The target is MafB, a protein from Pseudomonadota, and the sequence used here may cover just one of its domains. The starting binder, an antibody Fv, sits mainly against a helix and a neighbouring loop.

Target sequence: MAGGNKSLKIGTQSVEKSTGRTIPNNLKEQLAMEEVKANPQGKTPARIPPMSDTKNGWLAKDGWVKRVQNINKVEIHYIENTRTGEKTDFKFKD

Starting Fv: VH: EVQLVESGGGLVQPKGSLKLSCAASGFTFSSSVMNWVRQAPGKGLEWVARILTKSNNYATYYADSVKDRFTISRDDSQSMLYLQMNNLKTEDTAMYYCVRLKILKTPEGMLLYFDYWGQGTLVTVSA VL: DIQMTQSTSSLSASLGDRVTISCRASQDIRNNLNWYQQKPDGTVKVLIYYTNNLYSGVPSRFSGSGSGTDYSLTISNLEQEDIATYFCQQMESLKVTFGGGTKLEIK

Here is the predicted structure of the unmutated complex.
Amino acid sequence: MAGGNKSLKIGTQSVEKSTGRTIPNNLKEQLAMEEVKANPQGKTPARIPPMSDTKNGWLAKDGWVKRVQNINKVEIHYIENTRTGEKTDFKFKD
Amino acid sequence: EVQLVESGGGLVQPKGSLKLSCAASGFTFSSSVMNWVRQAPGKGLEWVARILTKSNNYATYYADSVKDRFTISRDDSQSMLYLQMNNLKTEDTAMYYCVRLKILKTPEGMLLYFDYWGQGTLVTVSA
Amino acid sequence: DIQMTQSTSSLSASLGDRVTISCRASQDIRNNLNWYQQKPDGTVKVLIYYTNNLYSGVPSRFSGSGSGTDYSLTISNLEQEDIATYFCQQMESLKVTFGGGTKLEIK
């Protein structure tokens, strides 16, 4: 696979599976999500129960934690595996 | 300083294809959201396309007038932005500008504007 | 899509005059309104962002105002170098749009 690839998908946004809204309502939300994915600095709220999403397999015992990041009043949530550094389930908080 | 230099414009027949390039320098190109804007002769400015960064899988967005005919792409290793234009029509005749989207974060929100524009490259679609 | 209307397409004024250029959005754009200047040679530069913030290096005789759907650009003490076409632009929606432009001539 050669470097310097370009996207061949015309007019598409990547639609990732998520437990919440991933489609931005406006440009501010689109670019807030861009910033969160480029620089994830989310923090885990102190009063949140441990991860127990058995349907998706995201369990606290497997290293999964919830992260919350605010970008100029757009609240974005994701989960992070503290063992692997994997981040997924990015979504807007309505 | 920041420079955006477009190239690849020219005369092309309807239904033809053309690929525009924009060489970027003076900033971290790979971290910047980039756009194409065009202006038909004697007309106003029209946004054409936007491409996000690698962190958002280079997601792309298009004006309805060019969707499914134009493809925006980028090569971050060479700091290059591209616009592949297929099935060209006479109404695509325009000066094409490479533009950087500035994202200014403030306590009251994000402020967004096109802070740097290239000089443009002329595309003429004529039978 | 949000339509941007500059009802005046061409404007003629004298040196030293105060000129106001109007811009109307088809819906509330929450002050996400920018102004650009296009010189006769085709070069485009940002003048004002977010309704009333003057971009660095832009002369203080330029100012912006407005809210909701109604916005304006004011140029005081008009100078020869202000010969240009002025475009408003919304950045509220995913598909950004420009006004049709107001061409300013000095006479």

The helix presents hydrophobic Leu27 and Leu31 alongside polar Gln30, Glu34 and Glu35, while the loop supplies Asn72. Binder residues are labelled heavy or light, and numbering runs sequentially along each chain rather than following an antibody scheme. All structures and binding effects here come from computation, not experiment.

## Variant 1: heavy 105, light 91

Heavy p.Lys105Arg with light p.Met91Thr is predicted to be harmless but no improvement, so the start remains the running best. The arginine keeps lysine's salt bridge to target Glu35 and adds a hydrogen bond to target Asn72, while the shorter threonine loses most of methionine's packing on target Leu27. The pose also shifts, and gains and losses may cancel.

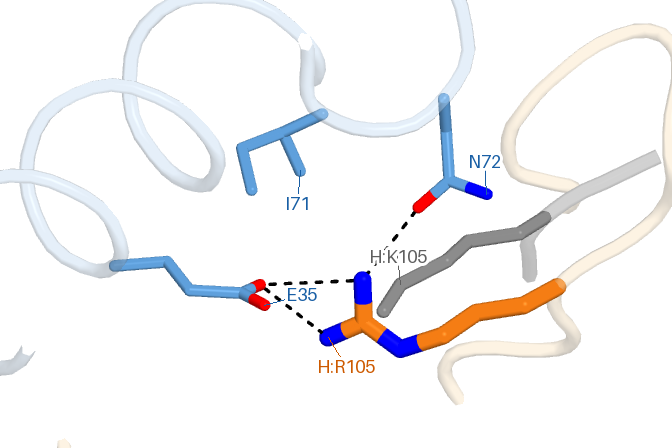
Heavy p.Lys105Arg, with the old side chain in gray, the new one in orange, and target Glu35, Ile71 and Asn72 in blue. In every panel, a dashed line is a polar contact in that particular model; the text counts only contacts that most of the models share.

## Variant 2: heavy 50 and 103

Combining heavy p.Arg50Ser and p.Ile103Val underperforms badly in silico. In the running best, heavy Arg50 hydrogen-bonds to target Gln30 and heavy Ile103 rests against target Leu31. Shorter side chains may fail to reach these partners, but the variant cannot be placed reliably enough to tell.

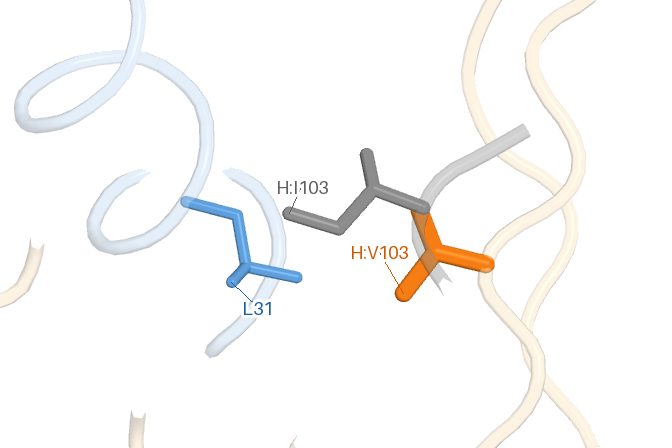
Heavy p.Ile103Val beside target Leu31.

## Variant 3: heavy 52 and 109

With heavy p.Leu52Ala and p.Gly109Thr, predicted affinity rises, and both changes carry forward. Heavy Gly109 only grazes target Asn72, whereas threonine hydrogen-bonds to target Lys28 and, through its backbone, to Asn72. The heavy Thr106 backbone also gains a bond to that asparagine. Alanine gives up leucine's packing on target Gln30, so the new polar contacts are a plausible explanation, though neither change is tested alone.

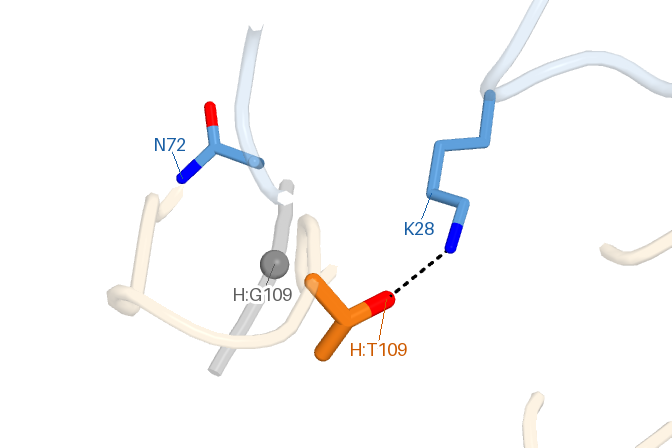
Heavy p.Gly109Thr with target Lys28 and Asn72.

## Variant 4: heavy 110, light 94

Heavy p.Met110Tyr plus light p.Leu94Trp is expected to hurt severely. Heavy Met110 nestles among target Lys28, Leu31, Ala32 and Asn72, and light Leu94 lies against target Pro24, Asn26 and Gln30. Rigid aromatic rings may not fit where these aliphatic chains do, although no dependable pose emerges to confirm that.

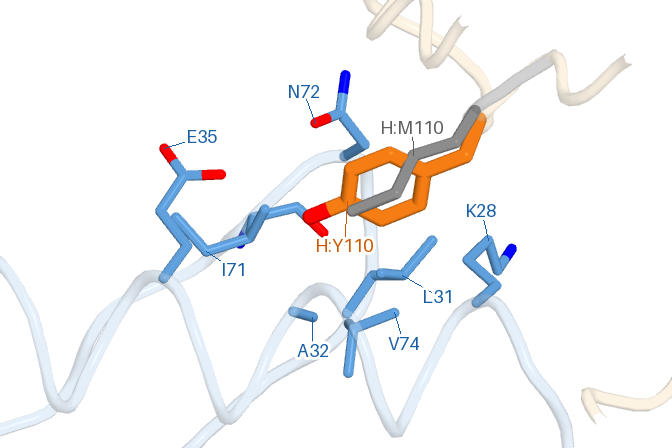
Heavy p.Met110Tyr overlaid on the earlier pose, among target residues including Lys28, Leu31, Ala32 and Asn72.

## Variant 5: heavy 59 and 112

The variant carrying heavy p.Ala59Asn and p.Leu112His is predicted to bind more weakly. Heavy Leu112 covers target Leu27 and Leu31, but histidine meets target Arg83 in a different pose. Heavy residue 59 moves from the edge of target Glu34 to skim Pro40 and Lys87. A polar ring probably suits the leucine patch poorly.

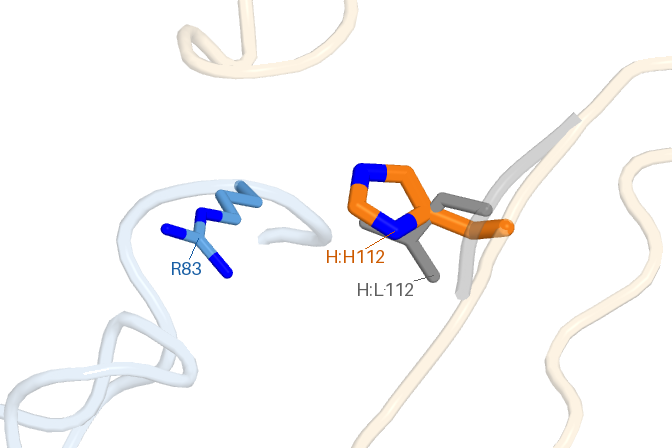
Heavy p.Leu112His near target Arg83, with the old binder superposed on the new pose.

## Variant 6: heavy 52 and 55

Heavy p.Ala52Gly with p.Ser55Asn outperforms the running best in silico and replaces it. Neither residue does much directly: glycine has no stable contact, and asparagine brushes target Glu34, Glu35 and Ala38, where serine brushes only Ala38. Nearby, however, heavy Asn56 gains a hydrogen bond to target Glu34, and heavy Asn57 bonds to that residue's backbone and leans on target Ala38. The changes may let CDR-H2 settle against the helix.

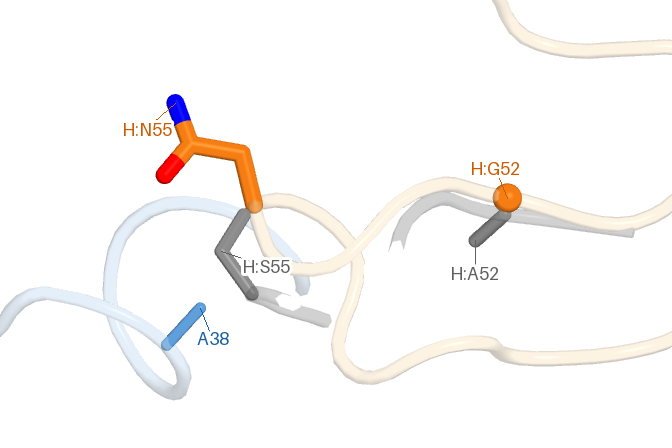
Heavy p.Ser55Asn and p.Ala52Gly near target Ala38, with the old binder superposed on the new pose.

## Variant 7: heavy 103, light 92

Heavy p.Ile103Thr and light p.Glu92Ser together make predicted affinity fall sharply, leaving no trustworthy pose. Threonine would put a hydroxyl where isoleucine meets target Leu31, plausibly weakening a hydrophobic contact. Light Glu92 bonds to target Leu27 backbone to backbone, which serine could do too, so its share of the loss is unclear.

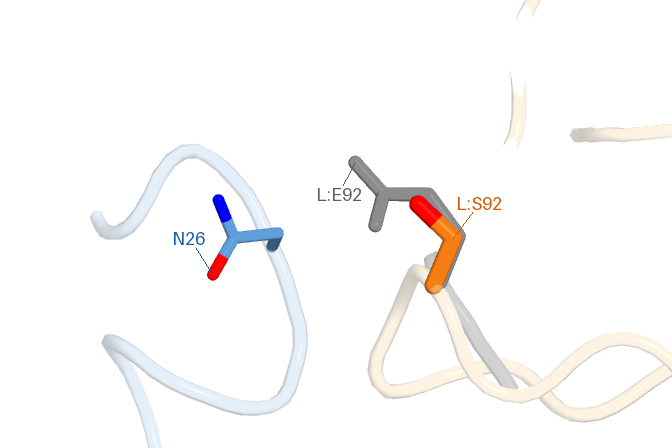
Light p.Glu92Ser overlaid on the earlier pose, beside target Asn26.

## Variant 8: heavy 53, light 91

Heavy p.Thr53Ser with light p.Met91Thr is predicted to be helpful, giving a new running best. The contacts do not explain why. Heavy residue 53 has no lasting target contact before or after, light residue 91 stays at the fringe of target Leu27, and heavy Asn57 loses its bond to the target Glu34 backbone.

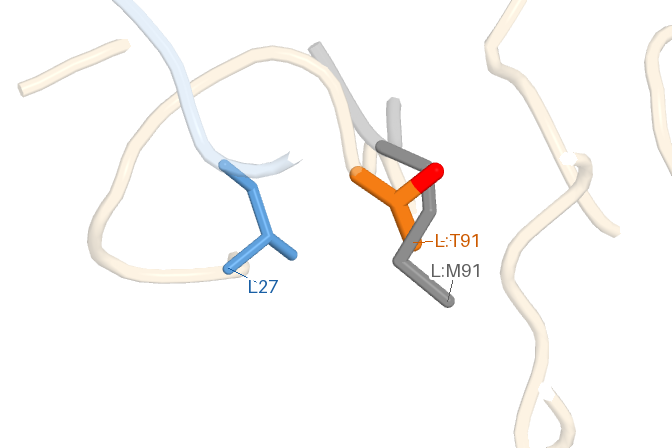
Light p.Met91Thr beside target Leu27.

## Variant 9: heavy 56, light 93

Pairing heavy p.Asn56Ser with light p.Ser93Trp is predicted to be harmful. Heavy residue 56 stays against target Glu34, while tryptophan replaces a glancing contact with target Leu27 by packing against Asn25 and Asn26. Covering those polar amides may cost more than it returns.

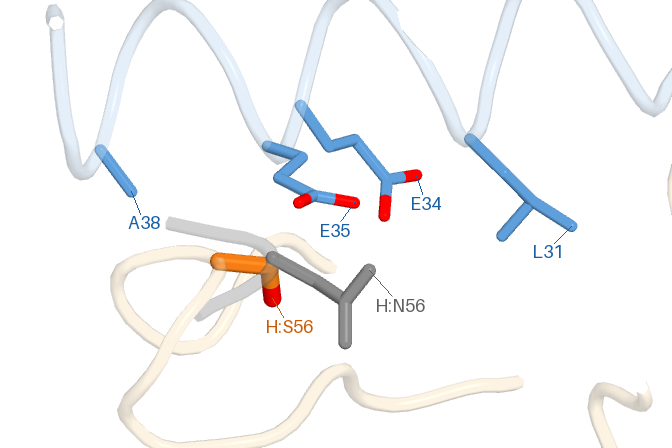
Heavy p.Asn56Ser with target Leu31, Glu34, Glu35 and Ala38.

## Variant 10: heavy 56 and 101

Heavy p.Asn56Ser, now with heavy p.Leu101Phe, leaves predicted affinity about level, and neither is kept. Serine again preserves the contact with target Glu34, and phenylalanine engages target Leu31 more fully than leucine does. Light Arg30 also comes close to target Lys28, so charge repulsion may offset the extra packing.

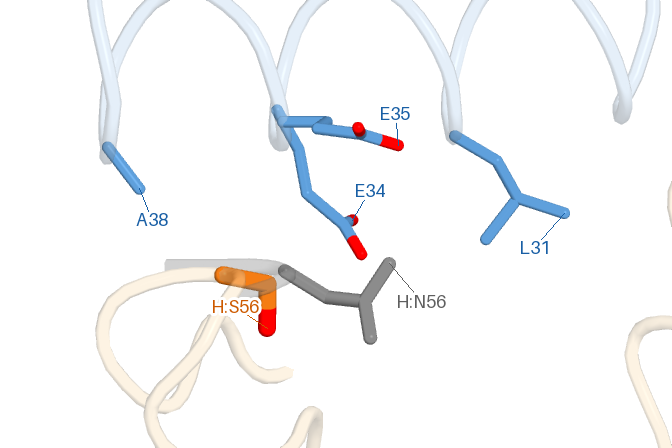
Heavy p.Asn56Ser alongside target Leu31, Glu34, Glu35 and Ala38.

## Variant 11: heavy 52 and 56

Heavy p.Gly52Ala with p.Asn56Ser underperforms in silico. Contacts hardly differ: the restored methyl group just reaches target Glu34, and serine rests on that residue as asparagine does. Read with variants 6 and 10, this suggests that heavy position 52 prefers glycine, perhaps for backbone freedom, though the serine may contribute.

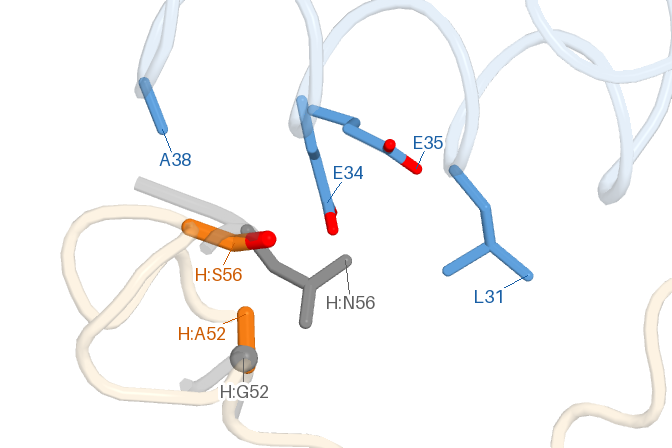
Heavy p.Asn56Ser and p.Gly52Ala with target Leu31, Glu34, Glu35 and Ala38.

## Variant 12: heavy 108, light 92

With heavy p.Glu108Ile and light p.Glu92Arg, the Fv is predicted to bind far more weakly. Heavy Glu108 lies loosely by target Lys28, Asn72 and Lys73, and light Glu92 holds the backbone of target Leu27. The variant adopts another pose, its new residues only grazing target Lys61 and Arg83. Removing acids and adding a positive charge may disfavor a site bearing lysines.

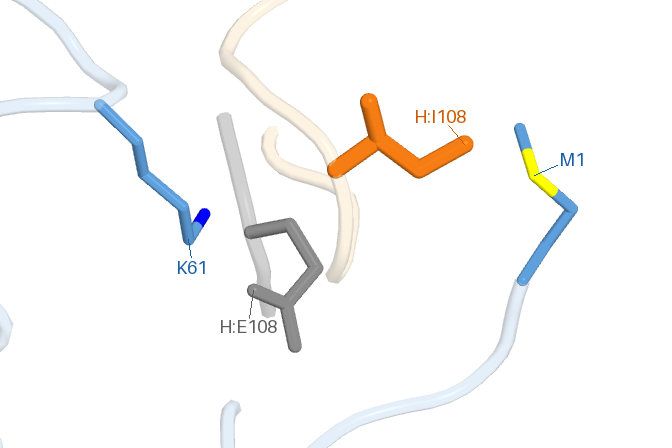
Heavy p.Glu108Ile near target Met1 and Lys61, with the old binder superposed on the new pose.

## Variant 13: light 92 and 94

Light p.Glu92Leu plus p.Leu94Gln is expected to hurt greatly. CDR-L3 loses its backbone bond to target Leu27 and its packing on target Pro24, Asn26 and Gln30, landing instead along target Thr82 to Gly85. New backbone hydrogen bonds there apparently cannot compensate for leaving the original site.

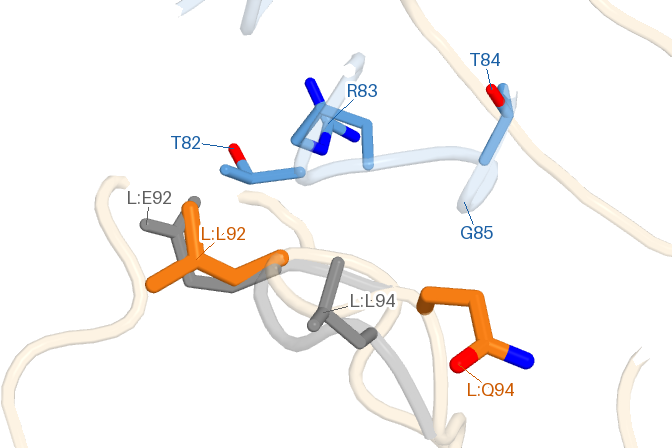
Light p.Leu94Gln and p.Glu92Leu near target Thr82, Arg83, Thr84 and Gly85, with the old binder superposed on the new pose.

## Variant 14: heavy 109, light 96

After heavy p.Thr109Ser and light p.Val96Tyr, predicted affinity falls steeply. The pose changes, and heavy residue 109 loses its bonds to target Lys28 and Asn72. Light Val96 sits at the edge of target Leu27, whereas tyrosine engages target Arg83. Since serine retains a hydroxyl, crowding by tyrosine is a reasonable suspicion, but the effects cannot be separated.

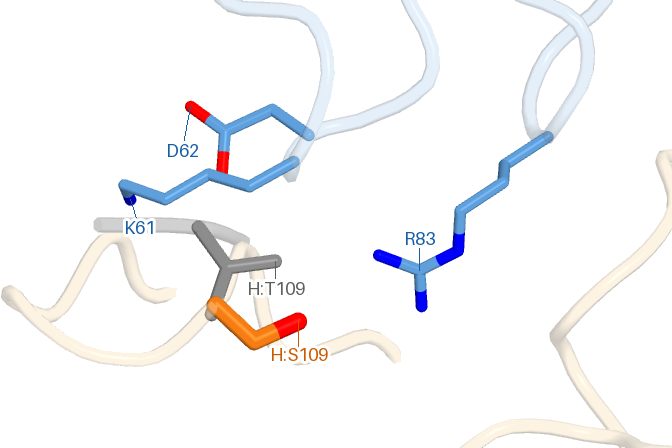
Heavy p.Thr109Ser near target Lys61, Asp62 and Arg83, with the old binder superposed on the new pose.

## Variant 15: heavy 50 and 101

Heavy p.Arg50Asn with p.Leu101Ala is predicted to be very harmful, and its placement is uncertain. Asparagine may be too short to reproduce arginine's hydrogen bond to target Gln30, echoing variant 2. Heavy Leu101 makes only slight contact with target Leu31, but trimming it could remove support for CDR-H3.

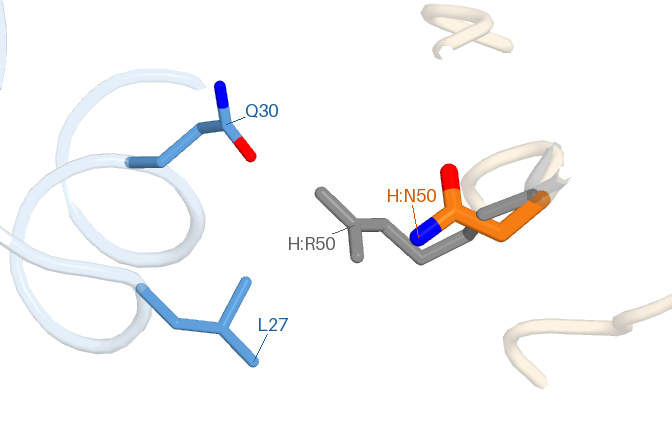
Heavy p.Arg50Asn overlaid on the earlier pose, with target Leu27 and Gln30.

## The overall best and what the predictions favor

Variant 8 is the overall best, predicted to bind far more tightly than the start. It carries heavy p.Leu52Gly, p.Thr53Ser, p.Ser55Asn and p.Gly109Thr, plus light p.Met91Thr.

Final Fv: VH: EVQLVESGGGLVQPKGSLKLSCAASGFTFSSSVMNWVRQAPGKGLEWVARIGSKNNNYATYYADSVKDRFTISRDDSQSMLYLQMNNLKTEDTAMYYCVRLKILKTPETMLLYFDYWGQGTLVTVSA VL: DIQMTQSTSSLSASLGDRVTISCRASQDIRNNLNWYQQKPDGTVKVLIYYTNNLYSGVPSRFSGSGSGTDYSLTISNLEQEDIATYFCQQTESLKVTFGGGTKLEIK

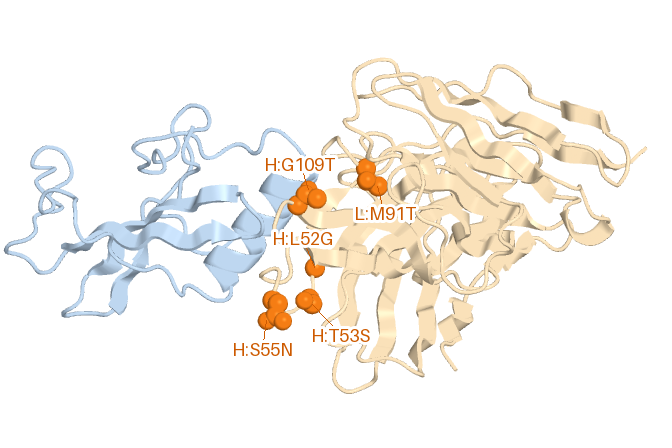
The final complex, with the target in pale blue, the binder in pale orange, and side chains that differ from the start as orange spheres.

Because the changes come in pairs, preferences at single positions are inferences. The predictions favor an aliphatic centre: heavy Ile103, Met110 and Leu112 over the target's Leu27 and Leu31 patch, with light Leu94 against target Pro24, Asn26 and Gln30.

Around it, they favor matched polar partners. Heavy Arg50 reaches target Gln30, heavy Tyr61 hydrogen-bonds to target Glu34, and lysine or arginine at heavy 105 pairs with target Glu35. Heavy Thr109 links target Lys28 and Asn72, while light Glu92 holds the target Leu27 backbone. A very small residue at heavy 52 appears to suit the approach of CDR-H2 to the helix.

The predictions argue against shortening heavy Arg50, making the hydrophobic centre polar, replacing light Glu92, or adding positive charge near the target's lysines. Large aromatics at heavy 110 or light 93, 94 and 96 also appear only in variants predicted to bind more weakly.